# A minibinder against MazF, side chain by side chain

Our starting design was a 74-residue minibinder that laid its fourth helix and its C-terminal tail against the target, the mRNA interferase MazF from Alphaproteobacteria. Every structure and every verdict on binding here came from computation, not experiment.

The target sequence: MFEVGDVVRFHSTIAGKEKFHLCLGRTENEAIFAFLFLNSGSGFRGDCVLDDGQFPGLPKSPTGKSVVSFSLLVRVKEEKLPAFGATKVGAIDGHLAGELAAFAKEVRSLTRQQQAFVVSALESLFI

The starting binder: KLTKEQKKVVKEVKKAAKGGKPIKELKKLGKKFAKAFPKIKINKVIDELSKDEILMLFEELEVLVENGLLLDPF

This is the structural model for those sequences.
Amino acid sequence: MFEVGDVVRFHSTIAGKEKFHLCLGRTENEAIFAFLFLNSGSGFRGDCVLDDGQFPGLPKSPTGKSVVSFSLLVRVKEEKLPAFGATKVGAIDGHLAGELAAFAKEVRSLTRQQQAFVVSALESLFI
Amino acid sequence: KLTKEQKKVVKEVKKAAKGGKPIKELKKLGKKFAKAFPKIKINKVIDELSKDEILMLFEELEVLVENGLLLDPF
């Protein structure tokens, strides 16, 4: 299916349209995957702003930025991912994972349990 | 930042996320939420979600509002 660090495109229930996501792997309920939204714009708590071109498989950003949003841990049942058209378009490397993990340790937009999960997932990509 | 109506519907969603409501009431509340927050586009899909998926969605909606998540195309 999908692995931690995969960049995955699928229909977002919340956005009502196709969006790109960063996969954080399975939750404690192994039937559920967790993701972070990837956006082109920022202005909200928990946004990690990177230069465009750092995420493999993402289209060119109209703002010149790629934003990883730690504002929300998106959860999707594995069985729903095919129905949402889930497609892997790339994967982050350990260097980017390290940068994101460092950011994730300082966010104030997630619960402590969610933060620990996110950090652990990103750290699993370390060398 | 939030209107009085928006604050009220967020409070209702927070309570409902704890469970105990029938699926019909959860779907109705989700549509009420979408009216209060037009950037959230759940109306098309909420009727297709199971009860436990709606409860997960409600937890996510509460957090989304608190953090002001920008939903844009990428």

Let's walk along the binder. Lys41 and Val45 met the target loop running from Thr13 to Ala15. On helix 4, the acidic Asp52, Glu53, Glu59 and Glu60 faced a basic patch formed by MazF's Arg75, Lys77 and Lys80, while Val63 rested on its Leu72. Then came the tail, where Leu69 and Leu71 leaned against the target's Phe37 and the terminal Phe74 settled near its Asn39, Ser40 and Leu58. This design was our first baseline, the running best from which each candidate was made and against which it was judged.

## The tail and the helix leading into it

The first candidate combined Ile42Thr, Glu60Ile and Phe74Gln, and it ranked far worse. Binder Ile42 had only grazed the target, but Glu60 had made a salt bridge and a hydrogen bond with MazF's Arg75, and Phe74 had packed the end of the tail. No reliable pose emerged. Losing either the acid or the aromatic ring could have been costly.

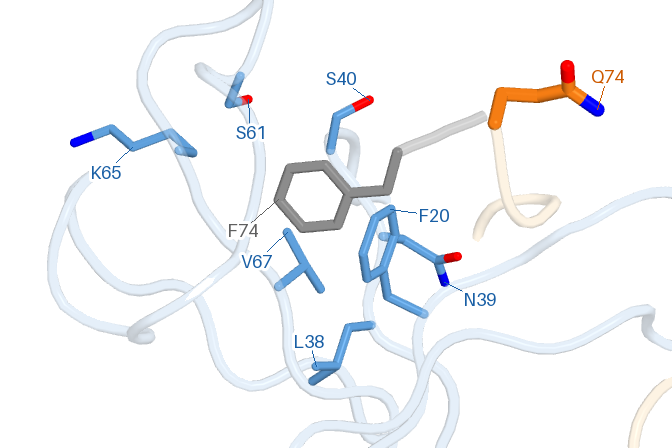
Phe74Gln is overlaid on the earlier pose, with the old side chain gray, the new one orange and target residues, including Leu38, Asn39 and Ser40, blue. Here and below, any dashes link polar atoms that lie close in one sampled model; only those that persist from model to model count as bonds in the text.

Next came Lys41Gly, Leu69Phe and Phe74Asn, which gave a poorer predicted binder. In the baseline, Lys41 had shared a backbone hydrogen bond with target Ile14, and Leu69 had touched target Phe37 and Leu72. The candidate could not be placed with confidence, so a looser loop, crowding at position 69 and the missing terminal ring all remained possible causes.

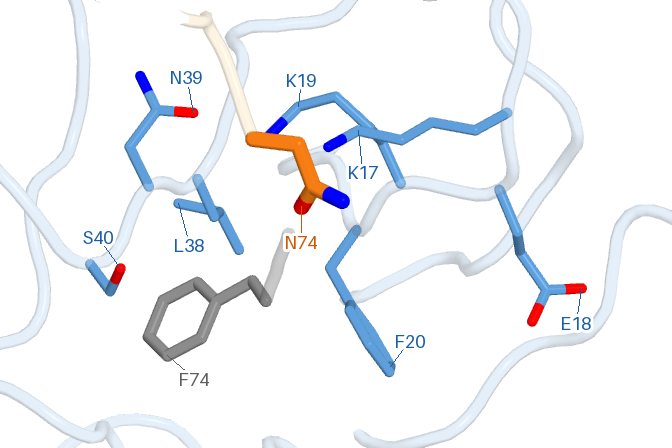
Phe74Asn is laid onto the earlier pose near target Phe20, Leu38, Asn39 and Ser40.

With Ile40Lys, Leu70Lys and Asp72Gly, the design ranked far worse. Of these binder loop residues, Ile40 had hardly reached MazF, Leu70 had covered its Phe44, and Asp72 had hydrogen-bonded to its Lys19, Ser40 and Gly41. The new arrangement was uncertain, but adding lysines and removing an acid may have suited this rather basic surface poorly.

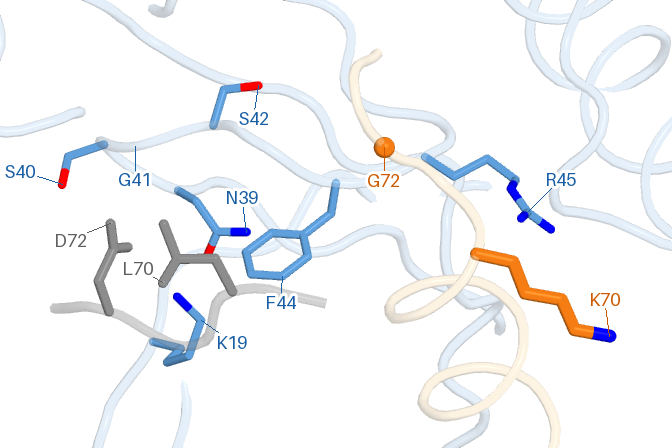
Asp72Gly and Leu70Lys are superimposed on the earlier pose beside target Lys19, Ser40, Gly41 and Phe44.

Val45Ala, Met56Asp and Leu69Phe together ranked worse. The binder's Val45, on helix 3, had touched target Thr13, and its Met56 had lain along target Arg75. You might expect an aspartate to suit an arginine, but it offers much less packing surface than methionine. Without a dependable pose, we could not tell which substitution mattered.

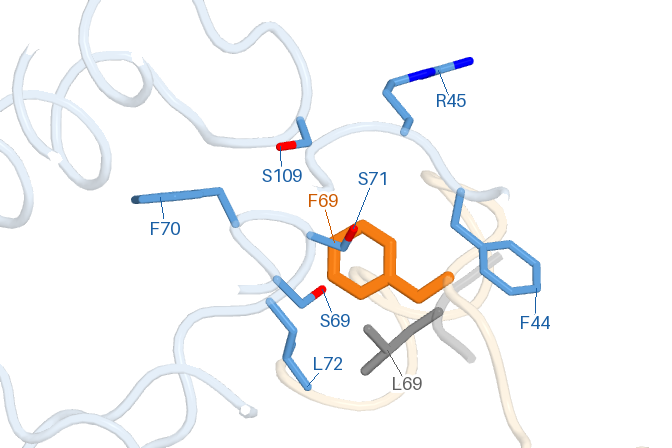
Leu69Phe is placed on the earlier pose among target Phe44, Ser69, Ser71 and Leu72.

Pairing Leu49Arg with Val63His produced a much poorer predicted binder. Leu49, in a binder loop, had brushed MazF's Thr13, and Val63 had offered a compact hydrocarbon surface to its Leu72. Larger, more polar side chains may have fitted these spots badly, although there was no trustworthy complex to confirm it.

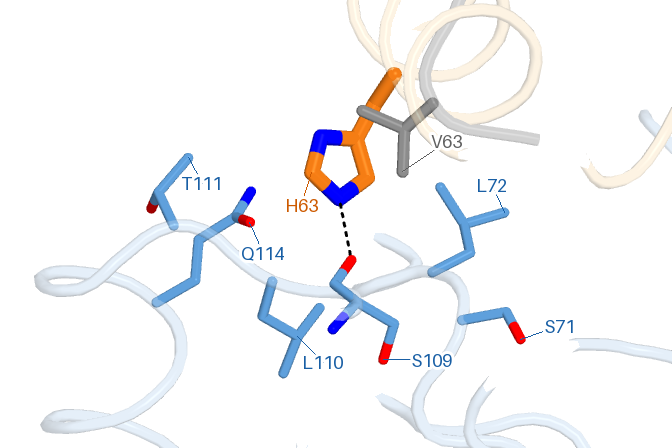
Val63His appears with target Ser71, Leu72, Ser109 and Leu110.

Then came Leu69Val alone, and it ranked better. Where leucine had pressed on the target's Phe37 and Leu72, valine only skimmed Phe37 and nearby residues. But notice the neighbours: binder Gly68 and Leu71 gained backbone hydrogen bonds to target Ser71 and Lys17, respectively, and binder Leu70 reached target Ser42. The shorter side chain apparently let the surrounding tail settle. This became the baseline.

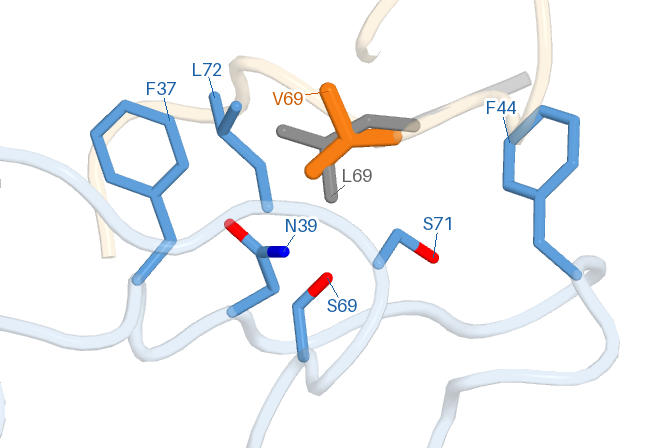
Leu69Val is shown among target Phe37, Asn39, Phe44, Ser71 and Leu72.

Adding Val63Pro and Pro73Asp made a far better predicted binder. Proline, late in helix 4, kept valine's contact with target Leu72, and binder Leu64 joined it there. In the tail, Pro73 had scarcely met the target, whereas Asp73 made a backbone hydrogen bond to MazF's Lys17, nestled against its Asn39 and Ser40, and hydrogen-bonded to Ser40 and Gly41. Binder Leu71 gave up its own bond to that lysine.

Why might this have helped? Proline has no backbone NH to donate, while aspartate has one, along with a carboxylate well suited to a loop's amides and hydroxyls. That made position 73 a tempting explanation, but neither substitution was tested alone. Both were carried forward.

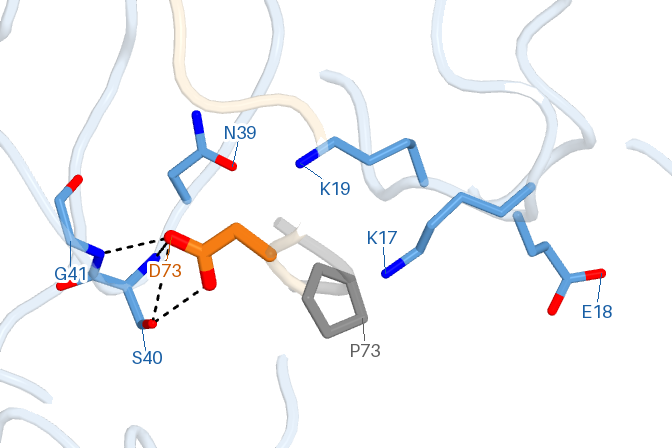
Pro73Asp is drawn beside target Lys17, Asn39, Ser40 and Gly41.

## Helix 4 at the basic patch, and the turn beyond

Met56Ile left the ranking about the same. Isoleucine packed against the target's Ile32 and Arg75, as methionine had in this baseline. Binder Glu60 picked up target Val74, while binder Glu53 lost its salt bridge to target Lys80. Either hydrophobic side chain seemed adequate, and the baseline kept methionine.

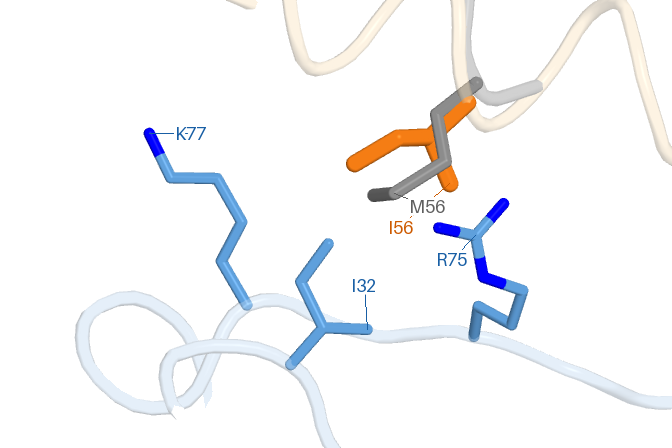
Met56Ile is seen with target Ile32, Arg75 and Lys77.

One helical turn along, Glu59Tyr ranked worse. The glutamate had formed a salt bridge with target Arg75, which tyrosine only grazed, and binder Glu60 lost its bridge to the same arginine. A neutral ring was probably a poor replacement for a complementary charge.

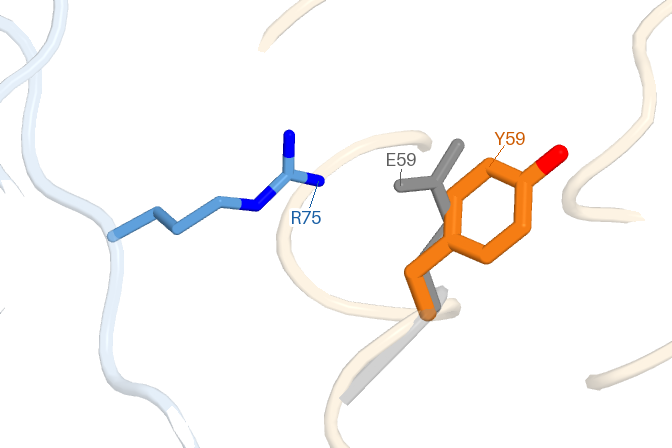
Glu59Tyr is pictured with target Arg75.

The candidate carrying Lys44Asp, Glu53Asn and Leu71Met was a much poorer predicted binder. Position 44 went from brushing target Gly16 to having no steady contact. Asn53 still touched target Lys80 but could not form a salt bridge, and Met71 kept target Ile14 and Ala15 while losing Phe37. Elsewhere, binder Asp73 lost hydrogen bonds and Glu60 its salt bridge, so the damage seemed to be spread over both helix and tail.

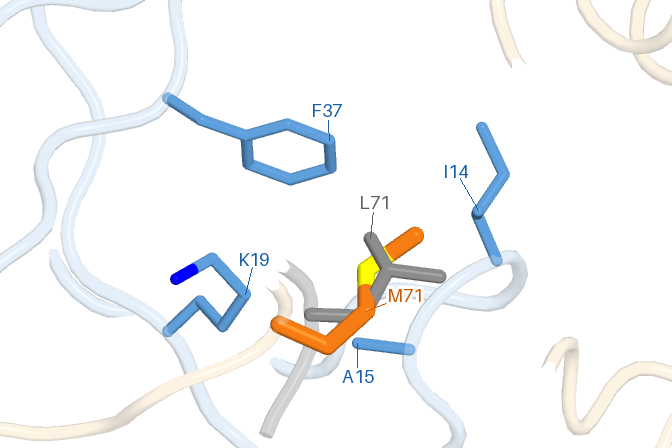
Leu71Met is shown with target Ile14, Ala15, Lys19 and Phe37.

Gly68Glu, just past the end of helix 4, ranked far worse on its own. Glycine's backbone hydrogen bond to target Ser71 disappeared, and the glutamate made only glancing contact with target Gly43 and Phe44. The tail gained some other backbone bonds, but its Asp72 and Asp73 lost their links to target Lys17. Glycine can adopt backbone angles that other residues resist, and this turn may have needed them.

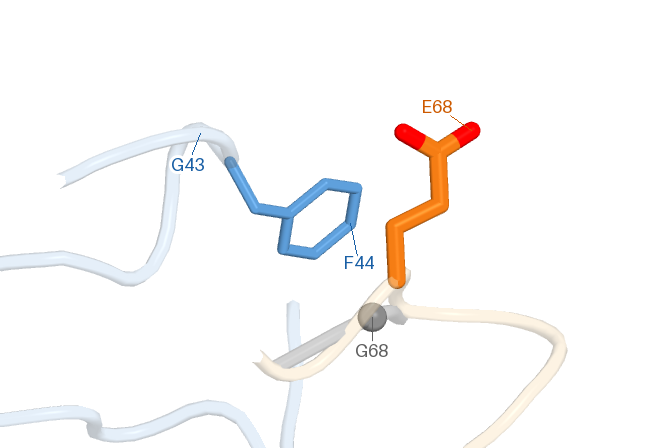
Gly68Glu appears next to target Gly43 and Phe44.

Lys1Gly, Glu53Ser and Glu60His arrived together and yielded a better predicted binder. Position 1 had no steady target contact before or after, and Ser53 gave up the salt bridge to target Lys80. His60 lacked glutamate's bridge to MazF's Arg75 but kept the hydrogen bond to that residue's backbone, and it packed against target Ile14, Val74 and Arg75 as well as Leu72. Binder Leu49 also closed on target Thr13, while binder Lys41 let go of that loop. Broader packing by the ring may have outweighed the lost charge pairs, though its share was never isolated. All three substitutions entered the baseline.

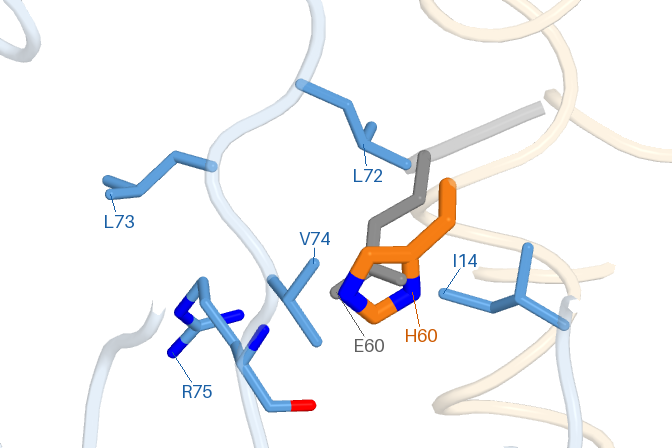
Glu60His is drawn among target Ile14, Leu72, Val74 and Arg75.

## Around the target's Ile14, Phe37 and Leu72

Against that baseline, Val45Ala with Leu71Asp ranked far worse. Alanine still touched target Thr13. Binder Leu71, however, had covered MazF's Ile14, Ala15 and Phe37, and the aspartate moved off to its Phe44 while binder Leu70 took over the vacated patch. This looked like a tail rearranging to avoid burying a charge, although the alanine could also have contributed.

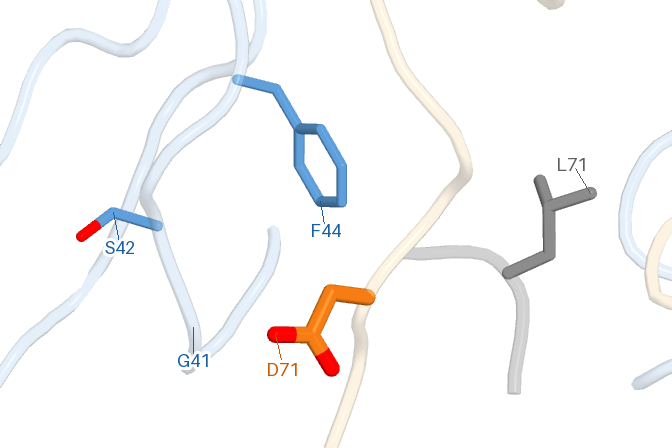
Leu71Asp is shown near target Gly41, Ser42 and Phe44, with the old binder laid onto the new pose.

His60Ile and Phe74Leu made a far poorer predicted binder. The histidine had combined packing with a hydrogen bond to target Arg75, and the phenylalanine had lain against target Asn39, Ser40, Leu58, Pro59 and Pro62. No convincing pose was found. Each substitution replaced a flat ring with a branched chain, suggesting that hydrophobicity alone was not enough at one or both sites.

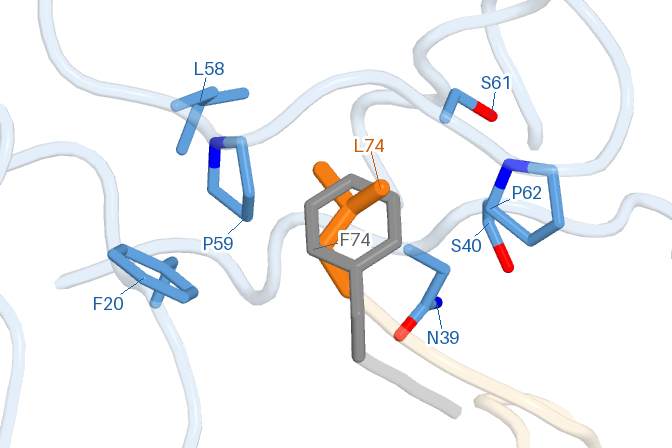
Phe74Leu is pictured among target Asn39, Ser40, Leu58, Pro59 and Pro62.

The combination of His60Glu, Pro63Gln and Asp73Leu ranked far worse. It restored the original glutamate, put a polar chain where proline had met target Leu72, and removed the carboxylate beside target Ser40 and Gly41. Leucine's side chain cannot hydrogen-bond to that loop, which was one plausible cause, but the binder's placement was too uncertain to check.

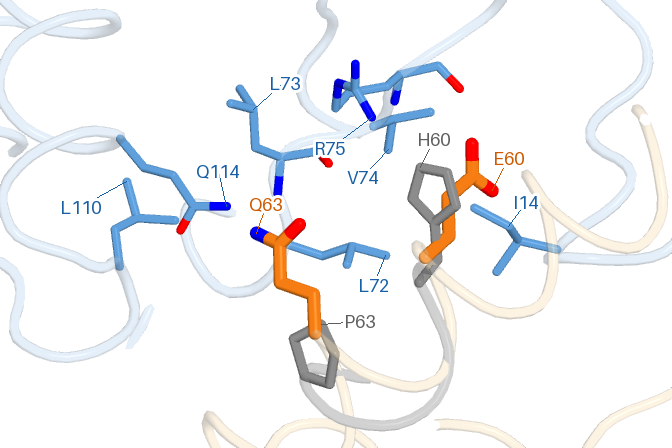
His60Glu and Pro63Gln are overlaid on the earlier pose with target Ile14, Leu72, Val74 and Arg75.

Back on helix 3, Val45Phe was a poorer predicted binder. The ring kept valine's contact with target Thr13 and added target Gly16, but the binder's Leu49 and Leu57 both came away from that threonine. The extra bulk may have propped its neighbours off the surface.

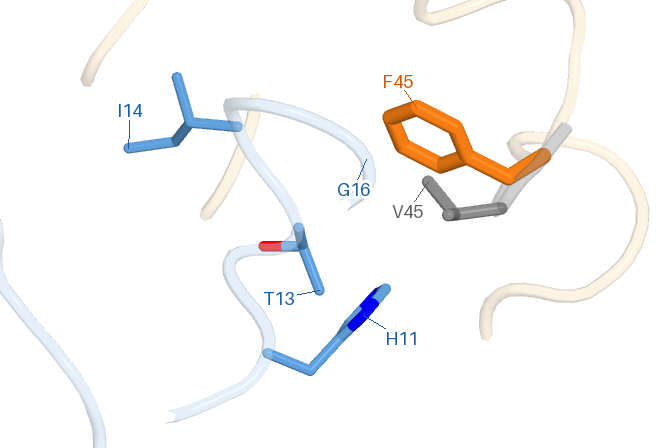
Val45Phe is seen beside target His11, Thr13, Ile14 and Gly16.

When Glu59Lys was paired with Val69Ser, the candidate ranked far worse. In the baseline, Glu59 had formed a salt bridge with MazF's Arg75, and Val69 had come to rest on its Phe37. Charge repulsion and the loss of a nonpolar contact were both reasonable suspects, though the prediction settled on no clear pose.

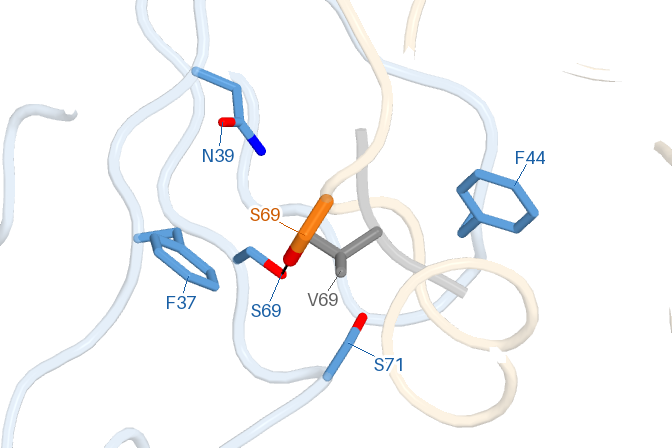
Val69Ser appears with target Phe37, Asn39, Phe44, Ser69 and Ser71.

Gly68Ile gave a much poorer predicted binder. It removed the glycine whose backbone had bonded to target Ser71, and the resulting complex could not be modelled reliably. A charged and a hydrophobic side chain had now both fared badly here, which pointed toward backbone shape or limited room as the constraint.

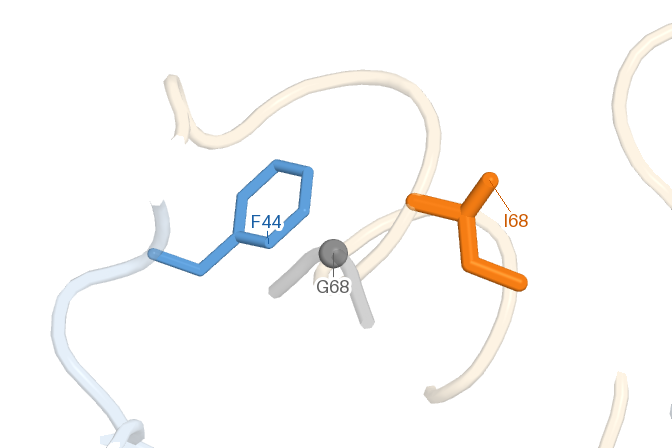
Gly68Ile is superimposed on the earlier pose next to target Phe44.

With Leu64Pro, the design ranked far worse. The leucine had packed from helix 4 onto target Leu72, and its replacement left no credible pose. A second proline directly after the binder's Pro63 may have distorted the end of the helix, besides removing that packing.

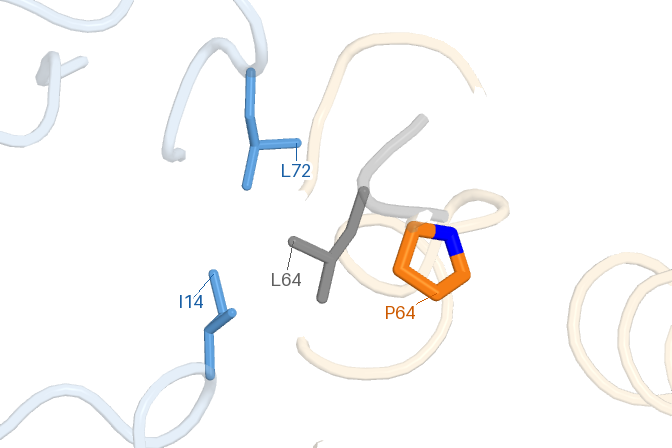
Leu64Pro is laid onto the earlier pose near target Ile14 and Leu72.

## The interface as a whole

The best design overall carried Lys1Gly, Glu53Ser, Glu60His, Val63Pro, Leu69Val and Pro73Asp. It ranked far better than the start, and its interface was predicted with confidence.

The final binder: GLTKEQKKVVKEVKKAAKGGKPIKELKKLGKKFAKAFPKIKINKVIDELSKDSILMLFEHLEPLVENGVLLDDF

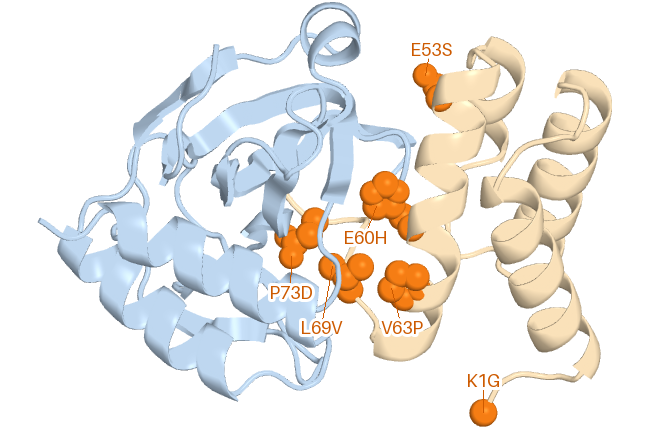
The whole final complex is shown with the target pale blue, the binder pale orange and the side chains that differ from the start as orange spheres.

So what did this target want from a binder? Along helix 4, the predictions favored an acid at position 59 facing MazF's Arg75, with either methionine or isoleucine at 56. The preferred design had a histidine at 60 that both packed and hydrogen-bonded, and nonpolar Pro63 and Leu64 against target Leu72. It did without the salt bridges from binder positions 53 and 60, so not every charge pair was essential.

In the tail, the predictions favored glycine at 68, a compact valine at 69, and leucine at 71 over the target's Ile14, Ala15 and Phe37. Beyond these, binder Asp72 paired with target Lys17, Asp73 bonded to the target's Ser40 and Gly41, and an aromatic Phe74 ended the chain. Remember that the evidence for binder positions 60, 63 and 70 through 74 came only from combined substitutions.

As for what to avoid, single substitutions argued against a side chain at binder position 68, proline at 64, a bulky ring at 45 and loss of the acid at 59. More tentatively, the predictions disfavored putting charges in place of the tail's leucines, or stripping it of its aspartates or its terminal ring.